Side-chain substitutions in a minibinder against a Pseudonocardiaceae protease

The site on this Pseudonocardiaceae protease poses a problem of mixed chemistry. Much of it is loop, where aromatic and aliphatic side chains lie among acidic groups and exposed backbone, so a binder has to cover the greasy parts without stranding the polar ones. All structures and outcomes here are computed predictions, and none has been checked by experiment.

Target sequence: MRNRLLGLALAAGGTLLLVGATPANAASEPATESNPSASALVLTSNPGEEVSPFARSVALTCQPAGGTHPEPVFACNELASVDGDINKLDVRTDQACTFIYAPVTVTATGVWDGRKVEYKETFPNDCVLTSYTGHVFRF

Starting 70-residue minibinder: GVYEQVKEHLRKLYGLSPDFDEADLEAIRLAFEGSDEEFEEAASKVEDEDMRGFAKYLRRNREKIIAKAQ

Computed backbone of the complex, before any changes:
């Protein structure tokens, strides 16, 4: 009687049987179905050459794309093209930037496809930042 | 030299122009080709604070910029 389940009362003649409802183990857990832990980053941006406690900050998740980033699909696609190695981002636009020095410091911290990401860079202005990093820090 | 390899990239992305002041152009060139002492001396002759900061950015990031220019 596998189950004590009681099943139904169909234990028909002939039958037999019973059982049990083994109390199932409620397995729990489903792992997270959407699996956002595949890639999740906290991105920051602030004026100046140093990280600031007043930095703007967003969360970016990928696979699926989401978080508080305003354009997560574009950002995730750009990161995927370099397998999350932000130092290799080179979106390159034909838009010329100026030699105006208005620095911006950006950081990215978290996990990309199971690998730890810890990135900080200062760019000489927003135009250069966007030319290298595309949508990733555009928030 | 190295500066010639990156000059077109600097023109396209940063708007490098032959109309920049001679001191500015020299600091930009030495950011890629100079020793630390040569660069710091050239940077000290750049009068515009924005341009001087940009030259220092190029110096700090020269290896990444050279790689992207290739």
């Amino acid at each position: 009687m596998r189950n004590r389940l009681l099943g139904l009362a169909l234990a028909a003649g002939g039958t037999l049987l019973l059982v049990g409802a083994t109390p199932a183990n409620a397995a729990s857990e489903p792992a997270t179905e959407s699996n956002p832990s595949a890639s999740a980053l906290v991105l920051t941006s602030n004026p100046g050459e140093e990280v600031s406690p007043f930095a703007r900050s967003v969360a970016l998740t990928c696979q699926p794309a989401g978080g508080t980033h305003p354009e997560p699909v574009f950002a995730c696609n750009e990161l995927a093209s370099v397998d999350g190695d932000i130092n290799k981002l080179d979106v390159r636009t034909d838009q010329a930037c100026t030699f105006i020095y208005a620095p911006v410091t950006v950081t990215a911290t978290g996990v990309w496809d199971g690998r730890k990401v810890e990135y900080k860079e200062t760019f000489p202005n927003d135009c250069v930042l966007t030319s290298y990093t595309g949508h990733v820090f555009r928030f | 030299g190295v500066y010639e390899q990156v000059k077109e990239h600097l023109r396209k992305l940063y708007g490098l122009s032959p109309d920049f002041d001679e001191a500015d152009l020299e600091a930009i060139r030495l950011a890629f080709e100079g020793s630390d002492e040569e660069f710091e001396e050239a940077a000290s002759k750049v009068e515009d604070e924005d341009m001087r900061g940009f030259a220092k950015y190029l110096r700090r990031n020269r290896e990444k910029i050279i790689a992207k220019a290739q």

In the starting model, binder Tyr14, Leu16, Phe20, Ile28, Met51 and Phe54 gather around target Phe99. On binder helix 1, Leu13 makes a backbone-to-backbone hydrogen bond with target Cys97. Binder helix 4 runs past target Tyr101 and Pro124, and its Lys64 and Lys68 form salt bridges with target Glu121 and Asp90, respectively. Each trial is made on, and compared with, the working design, meaning the best sequence so far.

Trial 1. A55V, in helix 4, is predicted to boost binding. Neither alanine nor valine makes steady contact with the target, so the larger side chain may act through the binder's own packing. Elsewhere, binder His9 gains a hydrogen bond to target Tyr132, binder Tyr14 meets target Cys97, and binder Lys68 bonds to the backbone of target Asn87. Val55 joins the working design.

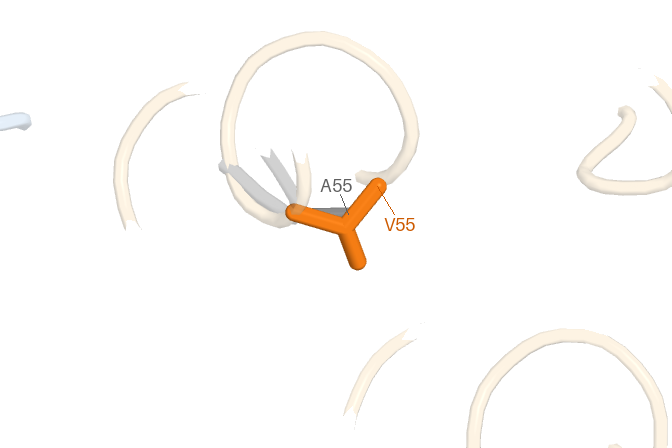
Close-up of A55V, with the old side chain gray and the new one orange; target residues, blue when shown, are too distant to be drawn. Here and below, any dashes link polar atoms that lie close in one sampled model; the text goes by what most predictions agree on, which may be fewer bonds.

Trial 2. The calculation strongly favors G53K, also in helix 4. Glycine only grazes target Tyr101, whereas lysine rests against it, probably using its methylene chain to cover the ring. Replacing glycine may also steady the helix. Although binder Asp50 loses a hydrogen bond to the backbone of the same tyrosine, Lys53 is kept.

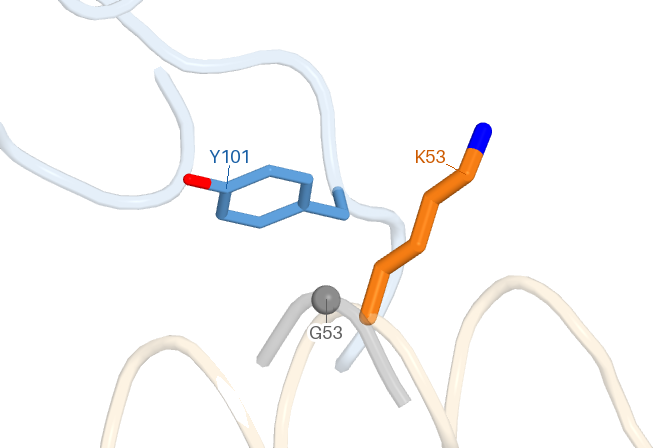
G53K beside target Tyr101.

Trial 3. F54V is predicted to diminish binding sharply. In helix 4, binder Phe54 touches target Phe99 and Pro124; valine keeps Phe99 but trades Pro124 for target Tyr101. A short, branched side chain apparently cannot span the surface that the phenyl ring covers. Phe54 stays.

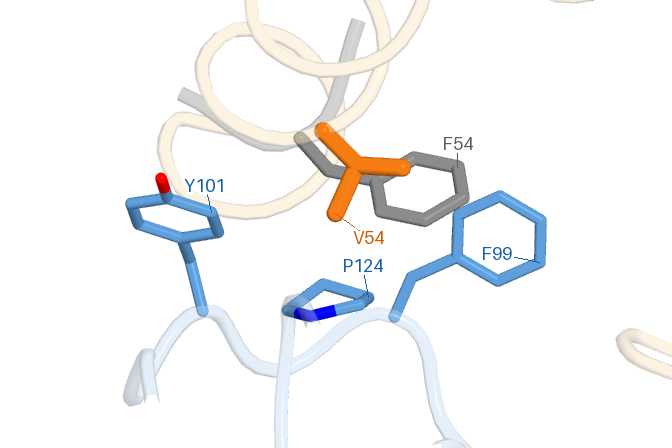
F54V with target Phe99, Tyr101 and Pro124.

Trial 4. K7E, in helix 1, is predicted to be harmless but no real help. Neither side chain engages the target steadily, which may be why reversing the charge matters so little. Binder Leu16 picks up contact with target Phe99 without evident benefit, and the substitution is not adopted.

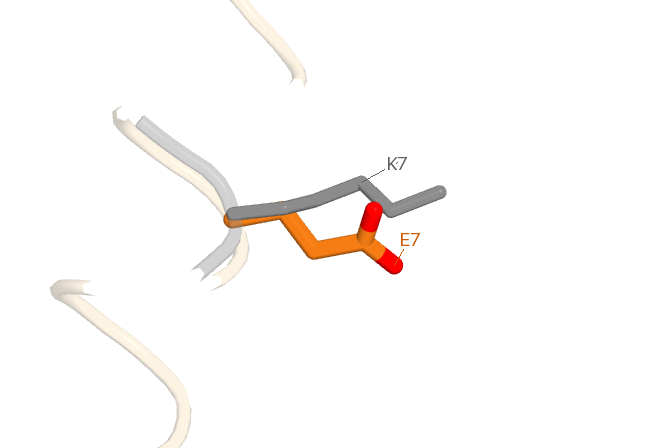
K7E, with no target residue near enough to draw.

Trial 5. K53F is disfavored by the calculation. Phenylalanine lies against target Tyr101 just as lysine does, so the contacts do not explain the difference. Possibly this helix 4 position suits a flexible chain whose charged tip can remain in water. The working design retains Lys53.

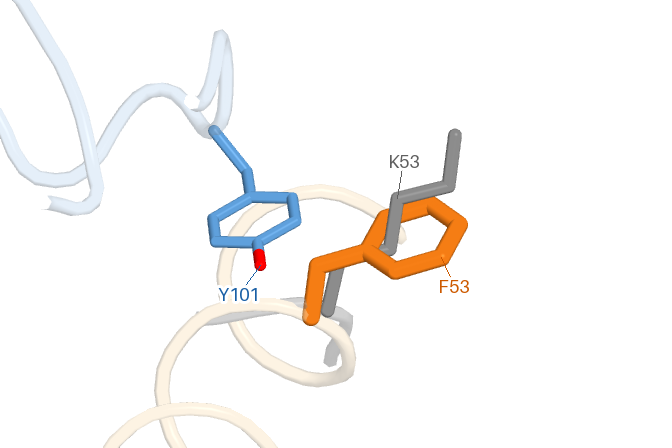
K53F beside target Tyr101.

Trial 6. Together, the helix 1 substitutions V2A and H9F are predicted to be helpful. Binder position 2 has no steady target contact in either form. Binder His9 hydrogen-bonds to target Arg92 and Tyr132, while Phe9 instead makes nonpolar contact with target Val91. Binder Lys12 and Leu13 gain contact with target Thr93 and Val91, respectively, though Leu13 leaves target Tyr132, and the salt bridge to target Glu121 passes from binder Lys68 to Lys64. Covering the valine is a plausible benefit, but neither substitution is tested alone. Both are carried forward.

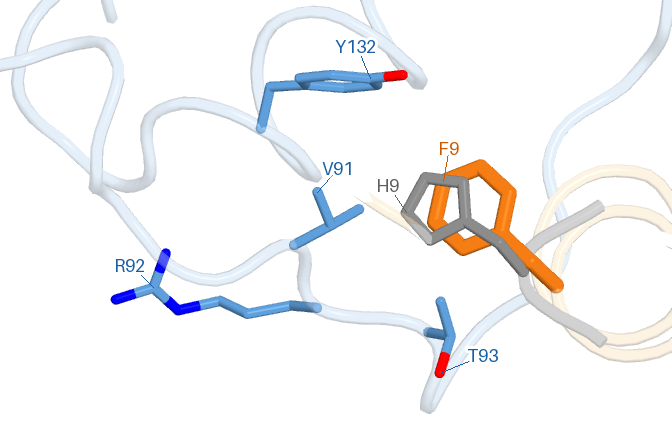
H9F among target Val91, Arg92, Thr93 and Tyr132.

Trial 7. K7E, repeated on the updated working design, leaves predicted binding about where it is. The position still has no steady partner on the target, and the loss of contact between binder Leu13 and target Val91 has little apparent cost. Lys7 remains.

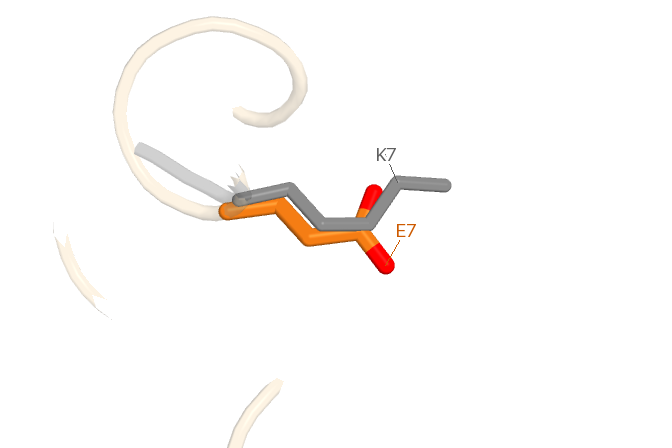
K7E in the updated design, with no target residue within drawing range.

Trial 8. S17T, in the loop after helix 1, is predicted to be very harmful. Neither residue holds a target contact, yet helix 1 rearranges: binder Phe9 and Leu13 leave target Val91 for Tyr132, and binder Lys12 loses target Thr93. The extra methyl group may disturb the loop and shift the adjoining helix, though that explanation is indirect. Ser17 is retained.

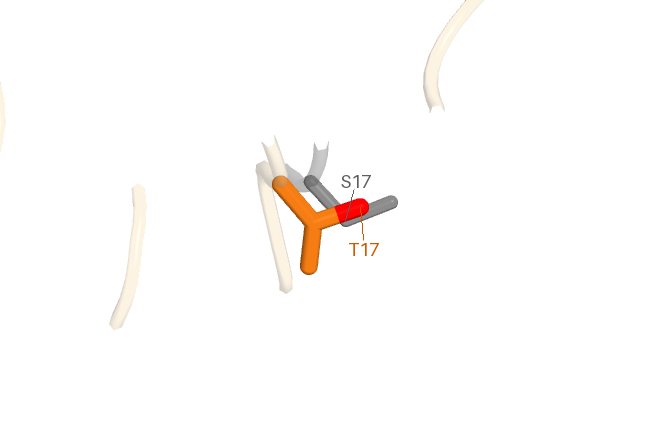
S17T, with no target residue close enough to appear.

Trial 9. The pair F9K and K68W is strongly disfavored. In the working design, binder Phe9 covers target Val91, while binder Lys68, in helix 4, lies along target Val91 and Tyr132 and hydrogen-bonds to the backbone of target Asn87 and Leu89. The variant cannot be placed reliably on the target, so its contacts are unknown. Either a charge beside the valine or a bulky indole in place of the ammonium group could be responsible. Neither is kept.

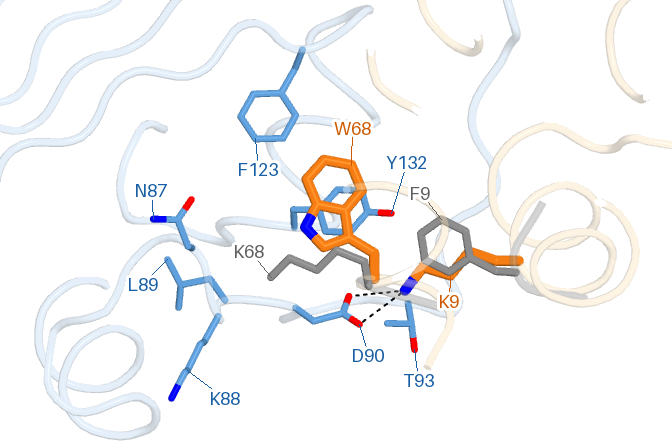
K68W and F9K with target Asn87, Lys88, Leu89, Asp90, Thr93, Phe123 and Tyr132.

Trial 10. Combining Y57I and K64H in helix 4 is predicted to diminish binding greatly. Beforehand, binder Tyr57 sits against target Tyr101 and Pro124, and binder Lys64 pairs with target Glu121. Isoleucine lacks the flat ring, and histidine is shorter than lysine and mostly uncharged. The calculation finds no convincing arrangement for the complex, and the blame cannot be divided. Both substitutions are dropped.

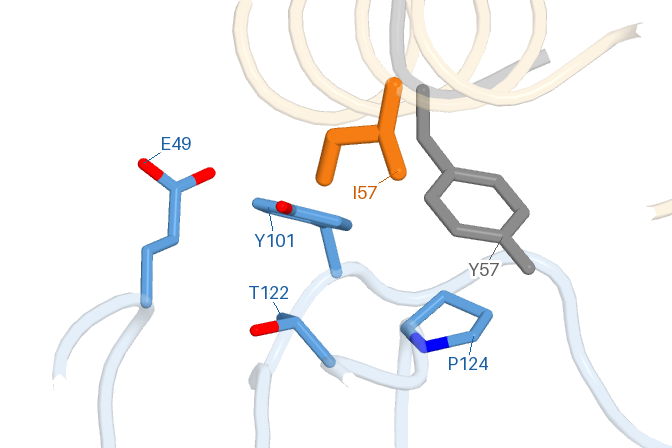
Y57I, with the variant overlaid on the earlier design's pose, near target Glu49, Tyr101, Thr122 and Pro124.

Trial 11. L13Q, in helix 1, is heavily disfavored. The backbone hydrogen bond to target Cys97 survives, but glutamine loses leucine's contact with target Val91. Binder Phe9 also leaves that valine, and binder Lys12 leaves target Thr93. A polar amide seems poorly suited to this greasy patch, and new contacts around target Phe99 do not compensate. Leu13 stays.

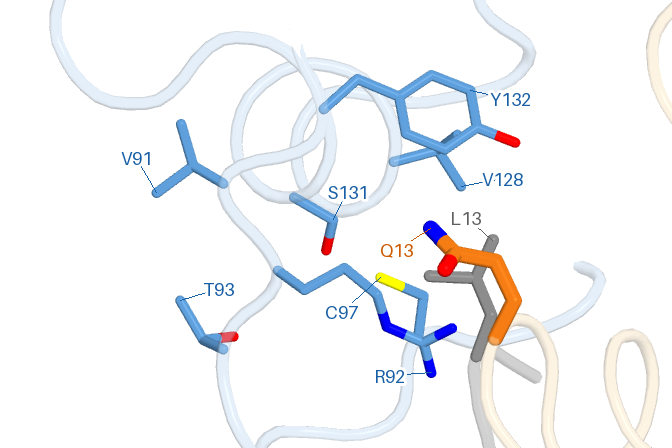
L13Q among target residues including Val91, Thr93, Cys97, Val128 and Tyr132.

Trial 12. Y14F, at the next position, is predicted to be harmful. Phenylalanine keeps tyrosine's contact with target Val128 and adds target Phe99, and packing also grows elsewhere, so the contacts do not account for the result. The hydroxyl may help through solvation or a transient polar interaction. The working design keeps Tyr14.

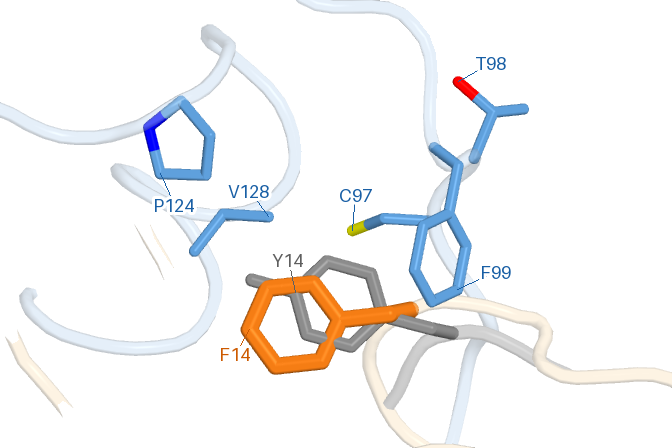
Y14F with target Cys97, Thr98, Phe99, Pro124 and Val128.

Trial 13. The calculation strongly disfavors Y57W. Tryptophan keeps target Pro124, adds target Phe123 and hydrogen-bonds to the backbone of target Thr122. However, it gives up tyrosine's contact with target Tyr101, and binder Arg60 loses its hydrogen bond to that residue too. The larger ring may gain its new partners at the expense of a more valuable arrangement. Tyr57 remains.

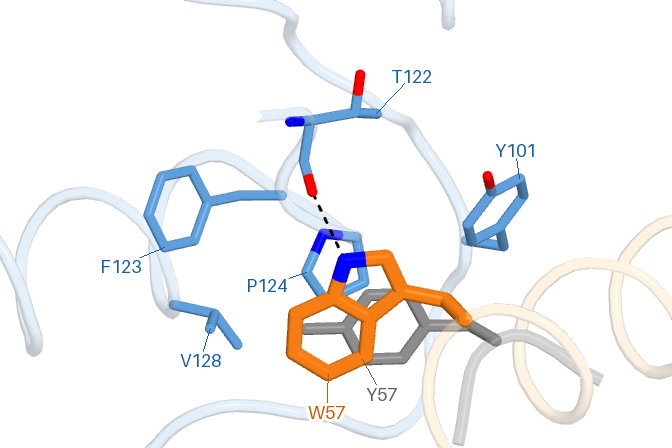
Y57W with target Tyr101, Thr122, Phe123, Pro124 and Val128.

Trial 14. R60Y, in helix 4, is predicted to diminish binding severely. Binder Arg60 forms a salt bridge with target Glu49 and a hydrogen bond with target Tyr101, whereas tyrosine finds no steady partner. The bridge from binder Lys64 to target Glu121 also disappears. Arginine's reach and positive charge appear to be what this spot needs, and it stays.

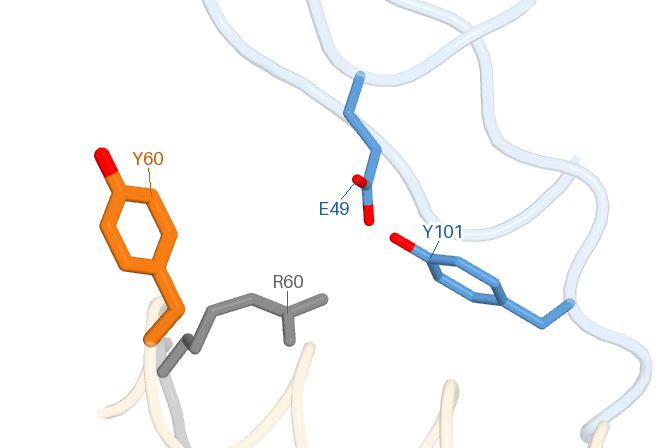
R60Y with target Glu49 and Tyr101.

Trial 15. D50F with Y57T, both in helix 4, is predicted to be highly harmful. In the working design, binder Asp50 touches target Ile100, and binder Tyr57 touches target Tyr101 and Pro124; the variant has no dependable placement. Losing Tyr57 is a reasonable suspect given trials 10 and 13, but the effect of Phe50 cannot be separated out. Neither is adopted.

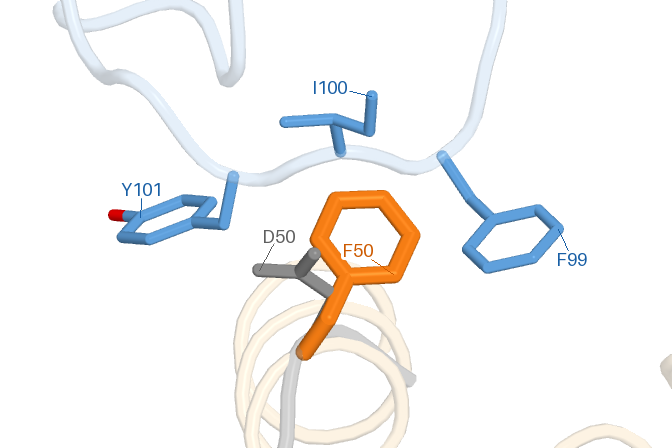
D50F, with the variant superposed on the earlier design's pose, beside target Phe99, Ile100 and Tyr101.

Trial 16. L58M, in helix 4, is predicted to boost binding. Leucine has no steady target contact, and methionine just brushes target Phe99. Meanwhile binder Tyr14, Leu16 and Asp50 gain contact with target Cys97, Phe99 and Tyr101, respectively, while binder Leu13 loses target Val91. The flexible, unbranched chain may let its neighbors settle more closely. Met58 enters the working design.

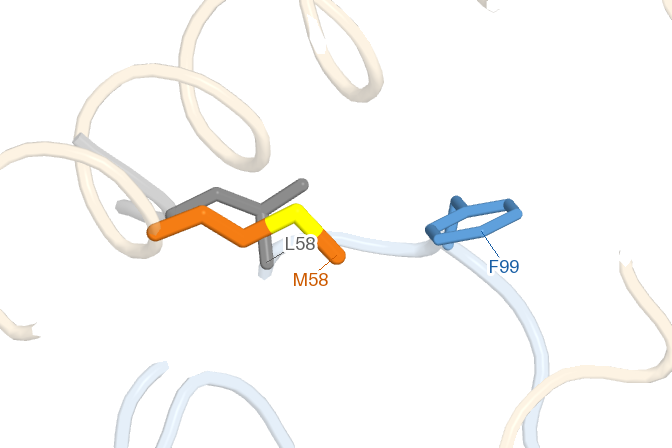
L58M near target Phe99.

Trial 17. K68M is strongly disfavored by the calculation. Methionine preserves contact with target Tyr132 but loses target Val91 and the hydrogen bonds to the backbone of target Asn87 and Leu89. Because the side chains are similar in shape, the likely cause is the missing ammonium group, which can donate hydrogen bonds to backbone carbonyls. Lys68 is retained.

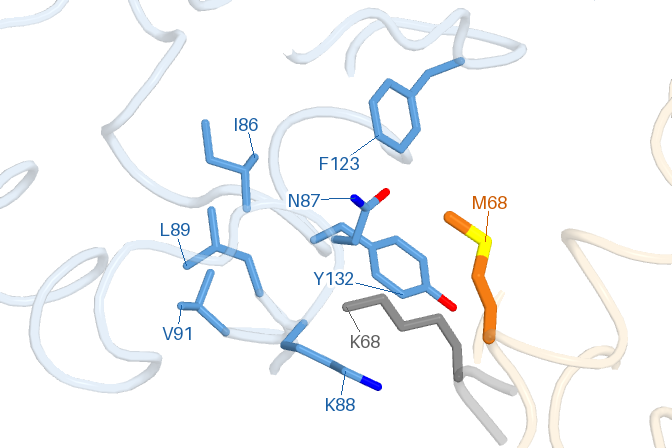
K68M among target residues including Asn87, Leu89, Val91 and Tyr132.

The best design overall comes from trial 16 and carries V2A, H9F, G53K, A55V and L58M. It is strongly favored over the starting design, and its interface is predicted with confidence.

Final sequence: GAYEQVKEFLRKLYGLSPDFDEADLEAIRLAFEGSDEEFEEAASKVEDEDMRKFVKYMRRNREKIIAKAQ

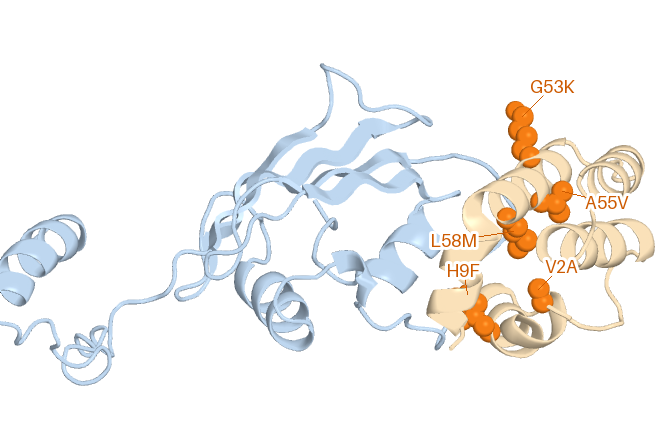
The whole final complex, with the target pale blue, the binder pale orange and side chains that differ from the start as orange spheres.

The predictions favor a binder that encloses target Phe99 in nonpolar side chains, here Tyr14, Leu16, Phe20, Met51 and Phe54. Within that group, position 54 does much better with phenylalanine than valine, and position 14 does better with its hydroxyl. Next to it, the calculations prefer binder Tyr57 against target Pro124 and binder Lys53 along target Tyr101. On helix 1 they favor leucine over glutamine at position 13, whose backbone bonds to target Cys97. Binder Phe9 covers target Val91 and Tyr132, although its benefit is seen only together with Ala2.

Around this core, the predictions favor long, positively charged hydrogen-bond donors: binder Arg60 for target Glu49 and Tyr101, and binder Lys68 for the backbone of target Asn87 and Leu89. They argue against replacing those donors with neutral side chains, or introducing a bulkier ring at binder position 53 or 57, even where it adds contacts. Binder positions with little or no target contact also deserve care: position 7 tolerates charge reversal, but Val55 and Met58 are predicted to help, and even the small step from serine to threonine at position 17 is strongly disfavored.